Student: The target is the NACHT-NTPase and P-loop NTPases N-terminal domain-containing protein from Xylaria bambusicola, possibly just one domain of it: MEGFAALGVVVNVAQVLEYGFKLLQKSGNLRDVGVLDPDLDNDARRVRTLAASLSTQALPTSHEGLQNLALQCVEVSAELIEELDALRVTDPKSKRQRVMAIWKSERRKKHIDTLEKRLNSYKTQLNLHLSSLSR

The starting antibody Fv is: VH: QVQLQQSGAELVKPGASVKLSCKASGYFDGFRPFNWVRQRPEQGLEWIGWIQPVYDARQYNEKFKGKATLTTDTSSSTAYMQLSRLTSEDSAVYFCARYEGDSRLAYWGQGTLVTVSA VL: DIVMTQSPATLSVTPGDRVSLSCRASQSISVFVHWYQQKSHESPRLLIKYASYLLSGIPSRFSGSGSGSDFTLSINSVEPEDVGVYYCQNGNELPITFGAGTKLELK

Computed backbone of the complex, before any changes:
Amino acid sequence: MEGFAALGVVVNVAQVLEYGFKLLQKSGNLRDVGVLDPDLDNDARRVRTLAASLSTQALPTSHEGLQNLALQCVEVSAELIEELDALRVTDPKSKRQRVMAIWKSERRKKHIDTLEKRLNSYKTQLNLHLSSLSR
Amino acid sequence: QVQLQQSGAELVKPGASVKLSCKASGYFDGFRPFNWVRQRPEQGLEWIGWIQPVYDARQYNEKFKGKATLTTDTSSSTAYMQLSRLTSEDSAVYFCARYEGDSRLAYWGQGTLVTVSA
Amino acid sequence: DIVMTQSPATLSVTPGDRVSLSCRASQSISVFVHWYQQKSHESPRLLIKYASYLLSGIPSRFSGSGSGSDFTLSINSVEPEDVGVYYCQNGNELPITFGAGTKLELK
Repeated sequence: MEGFAALGVVVNVAQVLEYGFKLLQKSGNLRDVGVLDPDLDNDARRVRTLAASLSTQALPTSHEGLQNLALQCVEVSAELIEELDALRVTDPKSKRQRVMAIWKSERRKKHIDTLEKRLNSYKTQLNLHLSSLSR
Repeated sequence: QVQLQQSGAELVKPGASVKLSCKASGYFDGFRPFNWVRQRPEQGLEWIGWIQPVYDARQYNEKFKGKATLTTDTSSSTAYMQLSRLTSEDSAVYFCARYEGDSRLAYWGQGTLVTVSA
Repeated sequence: DIVMTQSPATLSVTPGDRVSLSCRASQSISVFVHWYQQKSHESPRLLIKYASYLLSGIPSRFSGSGSGSDFTLSINSVEPEDVGVYYCQNGNELPITFGAGTKLELK
């Protein structure tokens, strides 16, 4: 029963990671600072909620690493939502904001790359945990 | 890690304005907003608003629109809050805090006491 | 705005007591609640993130629980240094809102 419950969480964490990568790719492709895709914000909040529910599932202590991994997914989603919230409140008609657009675009891409590196680390941790279960 | 150093206490008259500062030391990531929180005597914590340096984005609690104005100087890693048209109701300690997603305020400055007295 | 309601307002304790502090959100916020401790003349300190996860360096006598709209901070054996005010905070959405606080004091 422990292995069956843990495998279910592994599958669900894997799905959250895949959706997280897709969200980051969409976020890195944003063209205008003041124009947001509301579907992107809703998707990010959905990922956060799903990962939070996984982080609270009761598992045997031997699988504490899976709950920590789900929490780390919540944290990445939260960072992305924070950046999307900042983009939403930016005034796109401001001359100052437009002059900074190129600089902001490069800073955003670097930030998204950092978040992607974190998700890759979590994917590696998940694969190690999955290998442990298959034995 | 990051430390937040706030400017010193202010004693001012009603109707005046003050500008408070909050300097981040250590590694500074401009994507992490500065938040401002008010604590009036013997009262709880009230969120004033945040400013995100990279996007120069601001969001205010409705209670503080028109009272507080948030700015930053990215080159010095400093956030500022100007409080205008001060009254005795504005006498409080004002904290800055670093936002870390999901509204987590993980790092706090020491607070700045503002006293508004005739 | 999400209203966070804390009870009791004041809790008088003896060292060694087990205590629980209640926080209720006006709507479901899943696990997106954070807890802060503020000692006299100090800045607030983040104790617990996401309802139940202790920050590094926080004594293990502290714990948090709950999801949805009802949350609890527990101290399983109060120490004199735990005197202060404890705030819960909505972490689900803006605006950031805090409970009114629970003051923990010694008898």

How does it sit?

Tutor: It lies across the target's helices. The heavy chain covers Glu79 to Leu87 and reaches Arg107 and His111, while the light chain meets Arg48, Ala52 and Leu71. Numbering is sequential along each chain, and residues without a chain name are the target's. However believable they look, all structures and binding effects here are computed, not measured.

Student: What does light-chain V31H do?

Tutor: It is predicted to be very harmful. The valine only grazes Ala52 and Thr56, yet the mutant has no reliable pose. Histidine may be too bulky there.

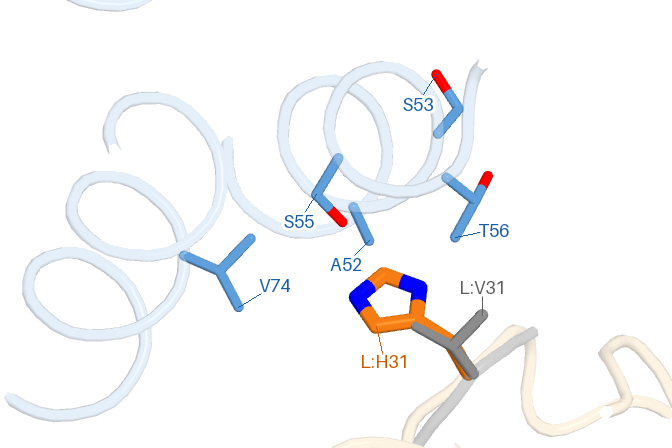
Light-chain V31H overlaid on the template's pose near Ala52 and Thr56, with the old side chain gray, the new orange and target residues blue. In every panel, a dashed line is a polar contact in that particular model; the description keeps to bonds found in a majority of the models.

Student: And heavy-chain Q52V+D56W with light-chain Y53S?

Tutor: That mutant is a much poorer predicted binder, with no dependable placement. In the template, heavy-chain Gln52 rests on Ala86, heavy-chain Asp56 has no steady partner, and light-chain Tyr53 touches Leu71 and hydrogen-bonds to Ser55's backbone. Losing the tyrosine may matter, but the effects can't be separated.

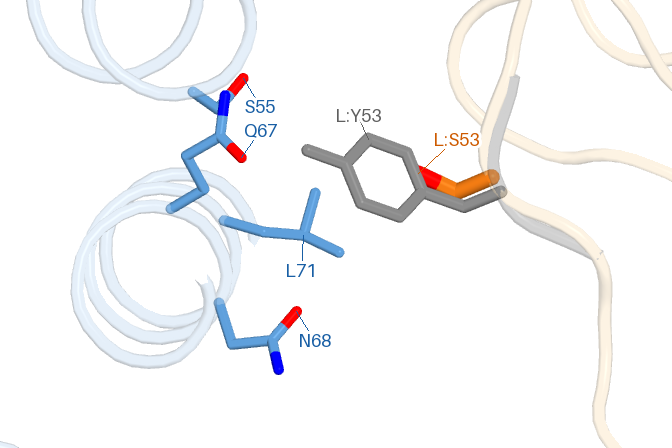
Light-chain Y53S overlaid on the template's pose near Ser55, Gln67 and Leu71.

Student: How about heavy-chain S103Y with light-chain S30F?

Tutor: This is a better predicted binder and becomes the template. Neither serine had a steady contact. Now heavy-chain Tyr103, in CDR-H3, hydrogen-bonds to Arg45 and Asp85, and light-chain Phe30, in CDR-L1, lies against Ala52 and Ser53. Both rings seem to reach unused surface, though either might account for the gain.

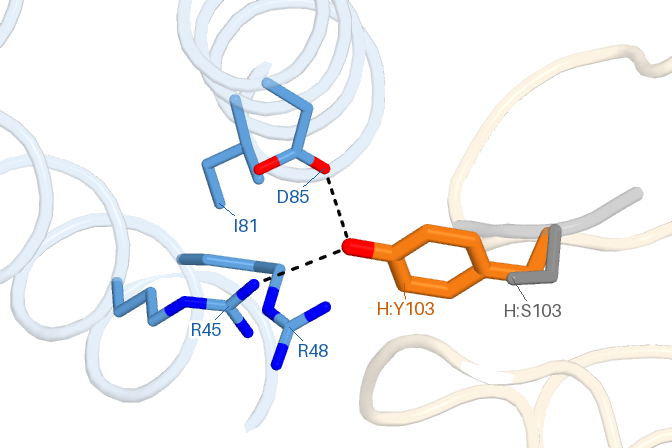
Heavy-chain S103Y with Arg45, Arg48, Ile81 and Asp85.

Student: What about heavy-chain R58G with light-chain Y50A?

Tutor: The pair is predicted to be very harmful, leaving the pose uncertain. Heavy-chain Arg58 only brushes Val89, but light-chain Tyr50 covers Leu71 and Val74. Uncovering that hydrophobic patch could be costly, as could glycine's flexibility.

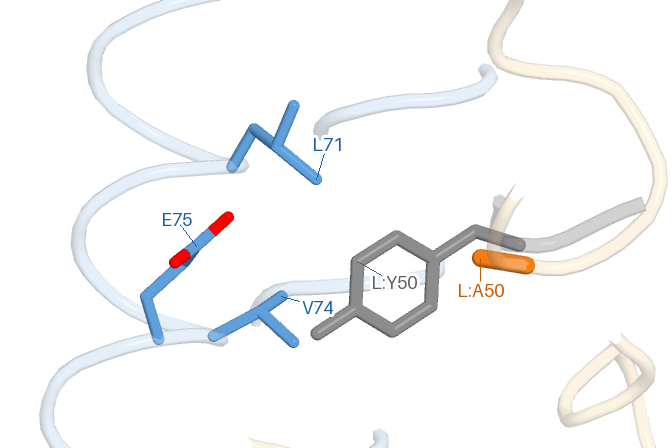
Light-chain Y50A overlaid on the template's pose near Leu71, Val74 and Glu75.

Student: And light-chain F32Y?

Tutor: It makes a far poorer predicted binder, with no trustworthy pose. The phenylalanine sits against Arg48 and Ala52. Tyrosine adds only a hydroxyl, so I infer a snug site with little room for a polar tip.

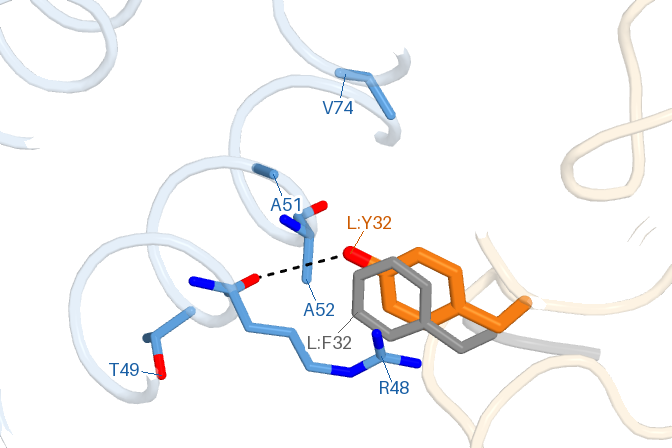
Light-chain F32Y with Arg48, Thr49, Ala52 and Val74.

Student: What happens with heavy-chain V54A?

Tutor: It is predicted to be harmless, with no clear gain, so the template stays. Valine leans on Arg107, whereas alanine merely skims it and Lys104. That packing may be dispensable, or offset by new hydrogen bonds from heavy-chain Gly101's backbone to Glu82 and light-chain Tyr53 to Ser55.

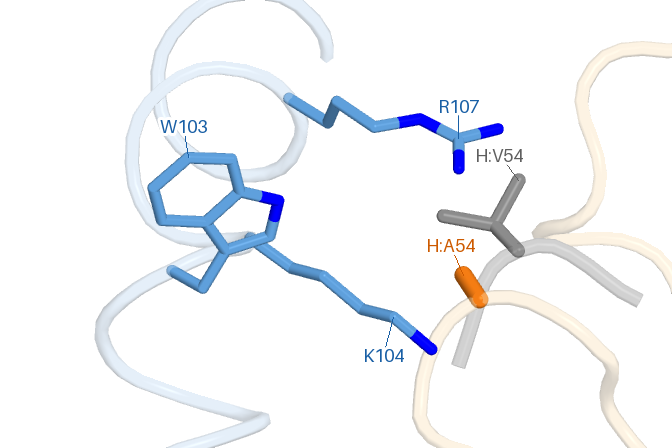
Heavy-chain V54A with Trp103, Lys104 and Arg107.

Student: And heavy-chain A57V?

Tutor: The mutation is predicted to be very harmful. This CDR-H2 alanine sits against Ala86, and with valine no convincing pose emerges. The close approach probably leaves no space for a larger side chain.

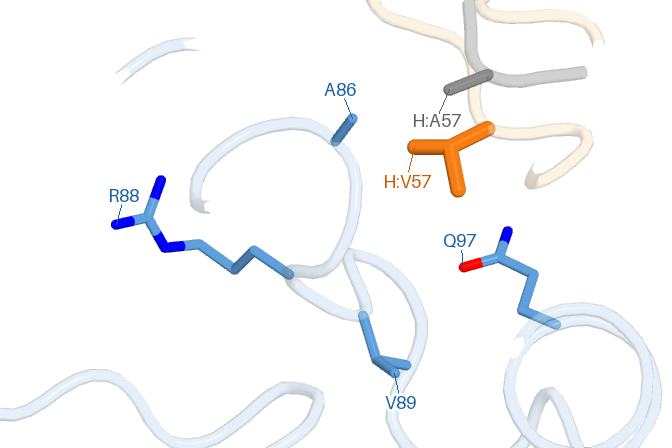
Heavy-chain A57V with Ala86, Arg88 and Val89.

Student: What of heavy-chain F31D with light-chain F32V+Y50S?

Tutor: It is a far poorer predicted binder and can't be placed reliably. Three rings disappear together: heavy-chain Phe31 from Arg107 and His111, light-chain Phe32 from Arg48 and Ala52, and light-chain Tyr50 from Leu71 and Val74. The smaller replacements presumably cover too little.

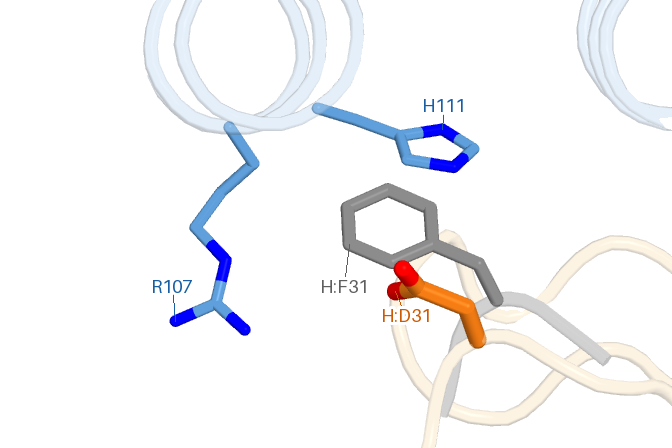
Heavy-chain F31D overlaid on the template's pose near Arg107 and His111.

Student: How does heavy-chain G30P+Y99L+D102N fare?

Tutor: The trio is predicted to be helpful and becomes the template. Heavy-chain position 30 has no steady contact before or after, though proline may stiffen its loop. Heavy-chain Leu99 keeps the tyrosine's packing on Glu82 without its hydrogen bond. Heavy-chain Asn102 trades a salt bridge with Arg48 for a hydrogen bond, and its backbone bonds to Glu82. Shedding negative charge near that glutamate may help, but no mutation is tested alone.

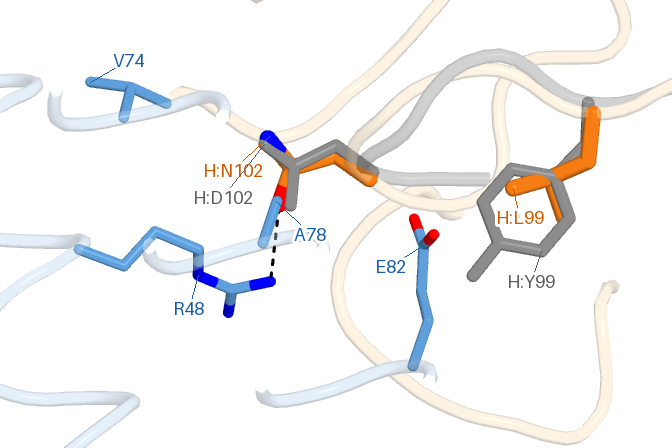
Heavy-chain D102N and Y99L with Arg48, Ala78 and Glu82.

Student: And heavy-chain V54W+Y55Q?

Tutor: That is a poorer predicted binder. The tryptophan keeps valine's contacts with Arg107 and adds Lys110. The glutamine still hydrogen-bonds to Glu83 but loses the tyrosine's packing on Glu83, Leu87, Lys104, Arg107 and Arg108. The ring's broad coverage is the likelier loss.

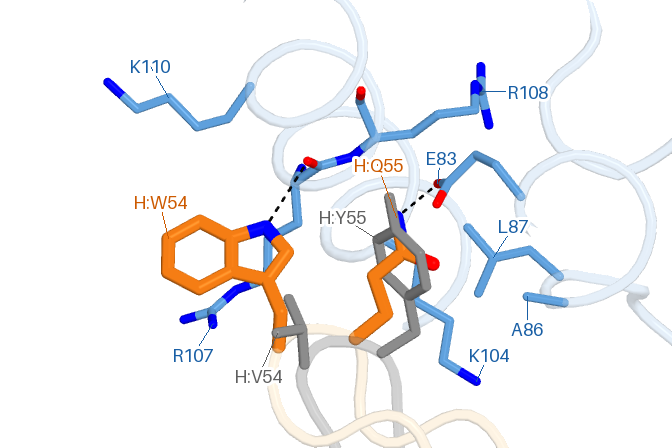
Heavy-chain Y55Q and V54W with Glu83, Leu87, Arg107 and Lys110.

Student: What about heavy-chain F31S+A57E?

Tutor: Together they are predicted to be very harmful, and the pose becomes unreliable. Serine removes the ring that meets His111, while glutamate puts bulk and charge beside Ala86, where even valine fares badly. Either could be responsible.

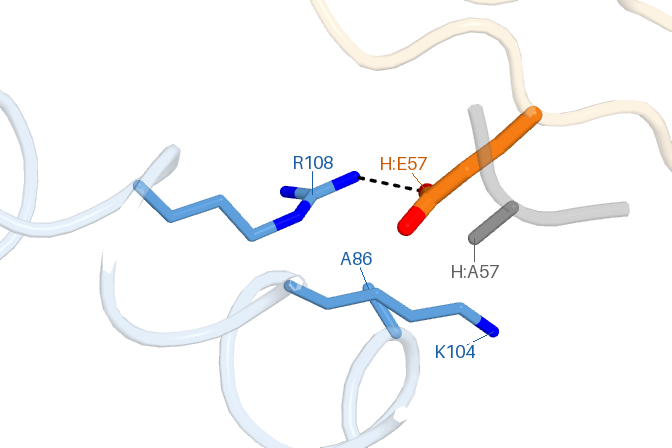
Heavy-chain A57E with Ala86, Lys104 and Arg108.

Student: And heavy-chain E100A?

Tutor: It gives a better predicted binder, which becomes the template. The glutamate hardly touches Glu82, and the alanine hardly touches Glu75, so direct contacts explain little. Removing a negative charge facing an acidic helix plausibly eases repulsion. Elsewhere, the backbones of heavy-chain Tyr55 and Asp56 gain hydrogen bonds to Arg98, while heavy-chain Tyr103 loses contact with Glu82.

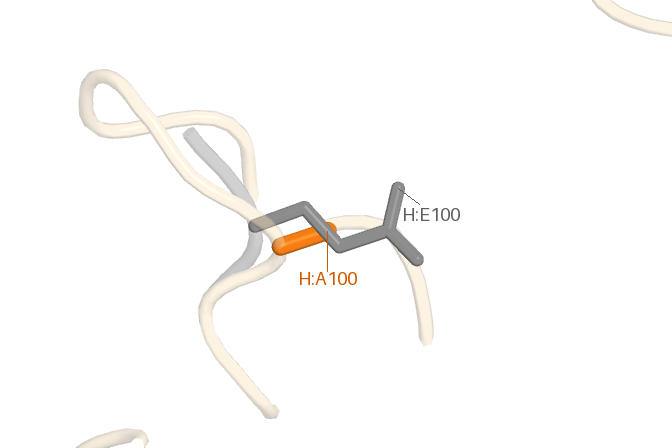
Heavy-chain E100A, with no target residue close enough to be drawn.

Student: How about heavy-chain R32K+V54F with light-chain E93K?

Tutor: This mutant is a much poorer predicted binder. Heavy-chain Lys32 keeps the salt bridge to Glu82 but loses arginine's packing on Glu79. Heavy-chain Phe54 touches Lys104 and Arg107 but lacks valine's backbone bond to Arg107, and the neighbouring backbone bonds to Arg98 vanish. Light-chain position 93 only grazes Arg45 either way. No single cause stands out.

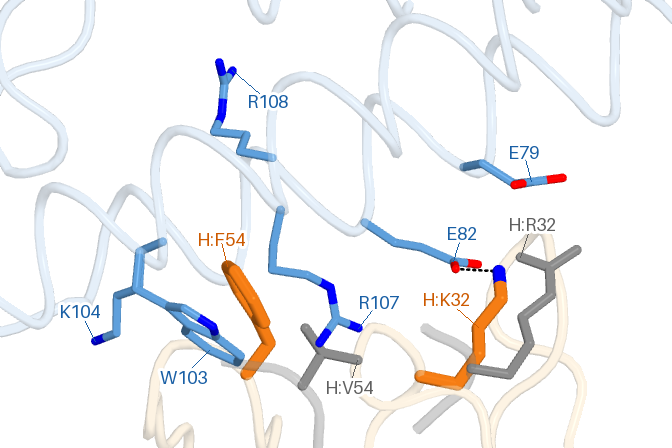
Heavy-chain V54F and R32K with Glu79, Glu82, Lys104 and Arg107.

Student: What does heavy-chain D56F do?

Tutor: It is predicted to be harmful. The aspartate holds Arg98 through a salt bridge and a backbone hydrogen bond, whereas phenylalanine finds no steady partner. Heavy-chain Tyr55 also lets go of Arg98 and Ile102, suggesting that the charge pair steadies this loop.

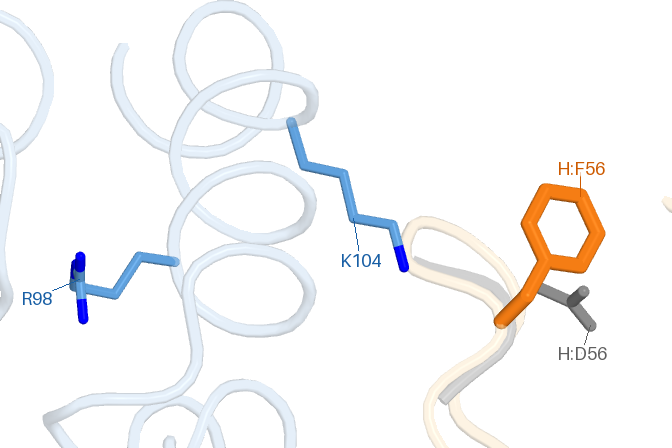
Heavy-chain D56F with Arg98 and Lys104.

Student: And heavy-chain F31I?

Tutor: The result is a far poorer predicted binder. Isoleucine still meets His111, and heavy-chain Tyr103 loses its bond to Arg45, which hardly explains so large a drop. A flat ring may suit the histidine better, or help shape CDR-H1.

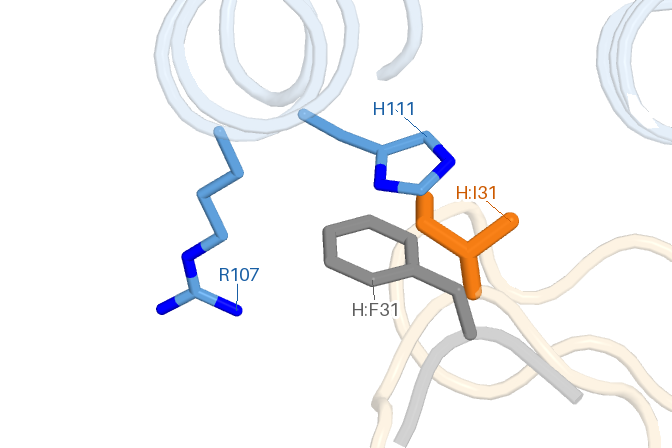
Heavy-chain F31I with Arg107 and His111.

Student: What about heavy-chain R32Q?

Tutor: It is predicted to be very harmful, with no credible pose. The arginine lies along Glu79 and forms a salt bridge with Glu82, which neutral glutamine cannot do. Since the lysine-containing mutant also fares badly, arginine's shape may matter alongside its charge.

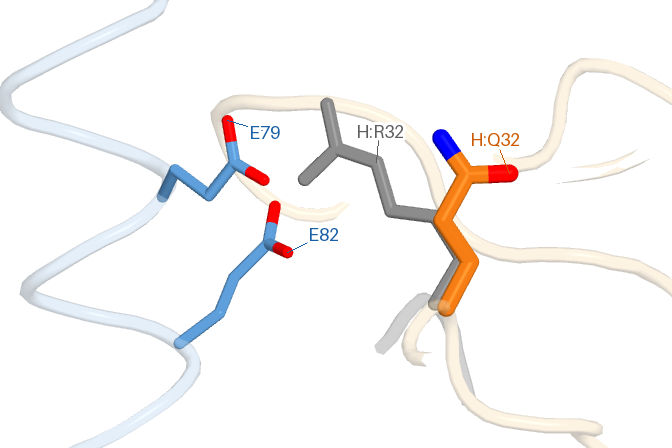
Heavy-chain R32Q overlaid on the template's pose near Glu79 and Glu82.

Student: Which design comes out best overall?

Tutor: The template carrying heavy-chain G30P+Y99L+E100A+D102N+S103Y and light-chain S30F. It is a far better predicted binder than the start, with a confidently modelled interface: VH: QVQLQQSGAELVKPGASVKLSCKASGYFDPFRPFNWVRQRPEQGLEWIGWIQPVYDARQYNEKFKGKATLTTDTSSSTAYMQLSRLTSEDSAVYFCARLAGNYRLAYWGQGTLVTVSA VL: DIVMTQSPATLSVTPGDRVSLSCRASQSIFVFVHWYQQKSHESPRLLIKYASYLLSGIPSRFSGSGSGSDFTLSINSVEPEDVGVYYCQNGNELPITFGAGTKLELK

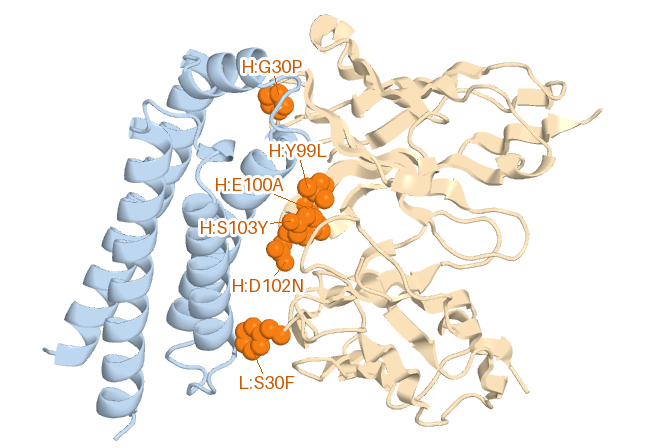
The final complex, with the target pale blue, the binder pale orange and side chains that differ from the start as orange spheres.

Student: So what does this target want from a binder?

Tutor: The predictions favor aromatic rings across its helices. Single mutations support phenylalanine at heavy-chain 31, against His111, and light-chain 32, against Arg48 and Ala52. Combined mutations suggest tyrosine at heavy-chain 55 by Glu83 and Leu87, heavy-chain 103 by Arg45 and Asp85, and light-chain 50 and 53 by Leu71, plus phenylalanine at light-chain 30 by Ala52.

They also favor matched charges: heavy-chain Arg32 for Glu79 and Glu82, heavy-chain Asp56 for Arg98, and neutral residues at heavy-chain 100 and perhaps 102. Heavy-chain 54 tolerates alanine as well as valine. They disfavor acid facing the acidic helix, replacing those rings, and extra bulk at heavy-chain 57 or light-chain 31 and 32.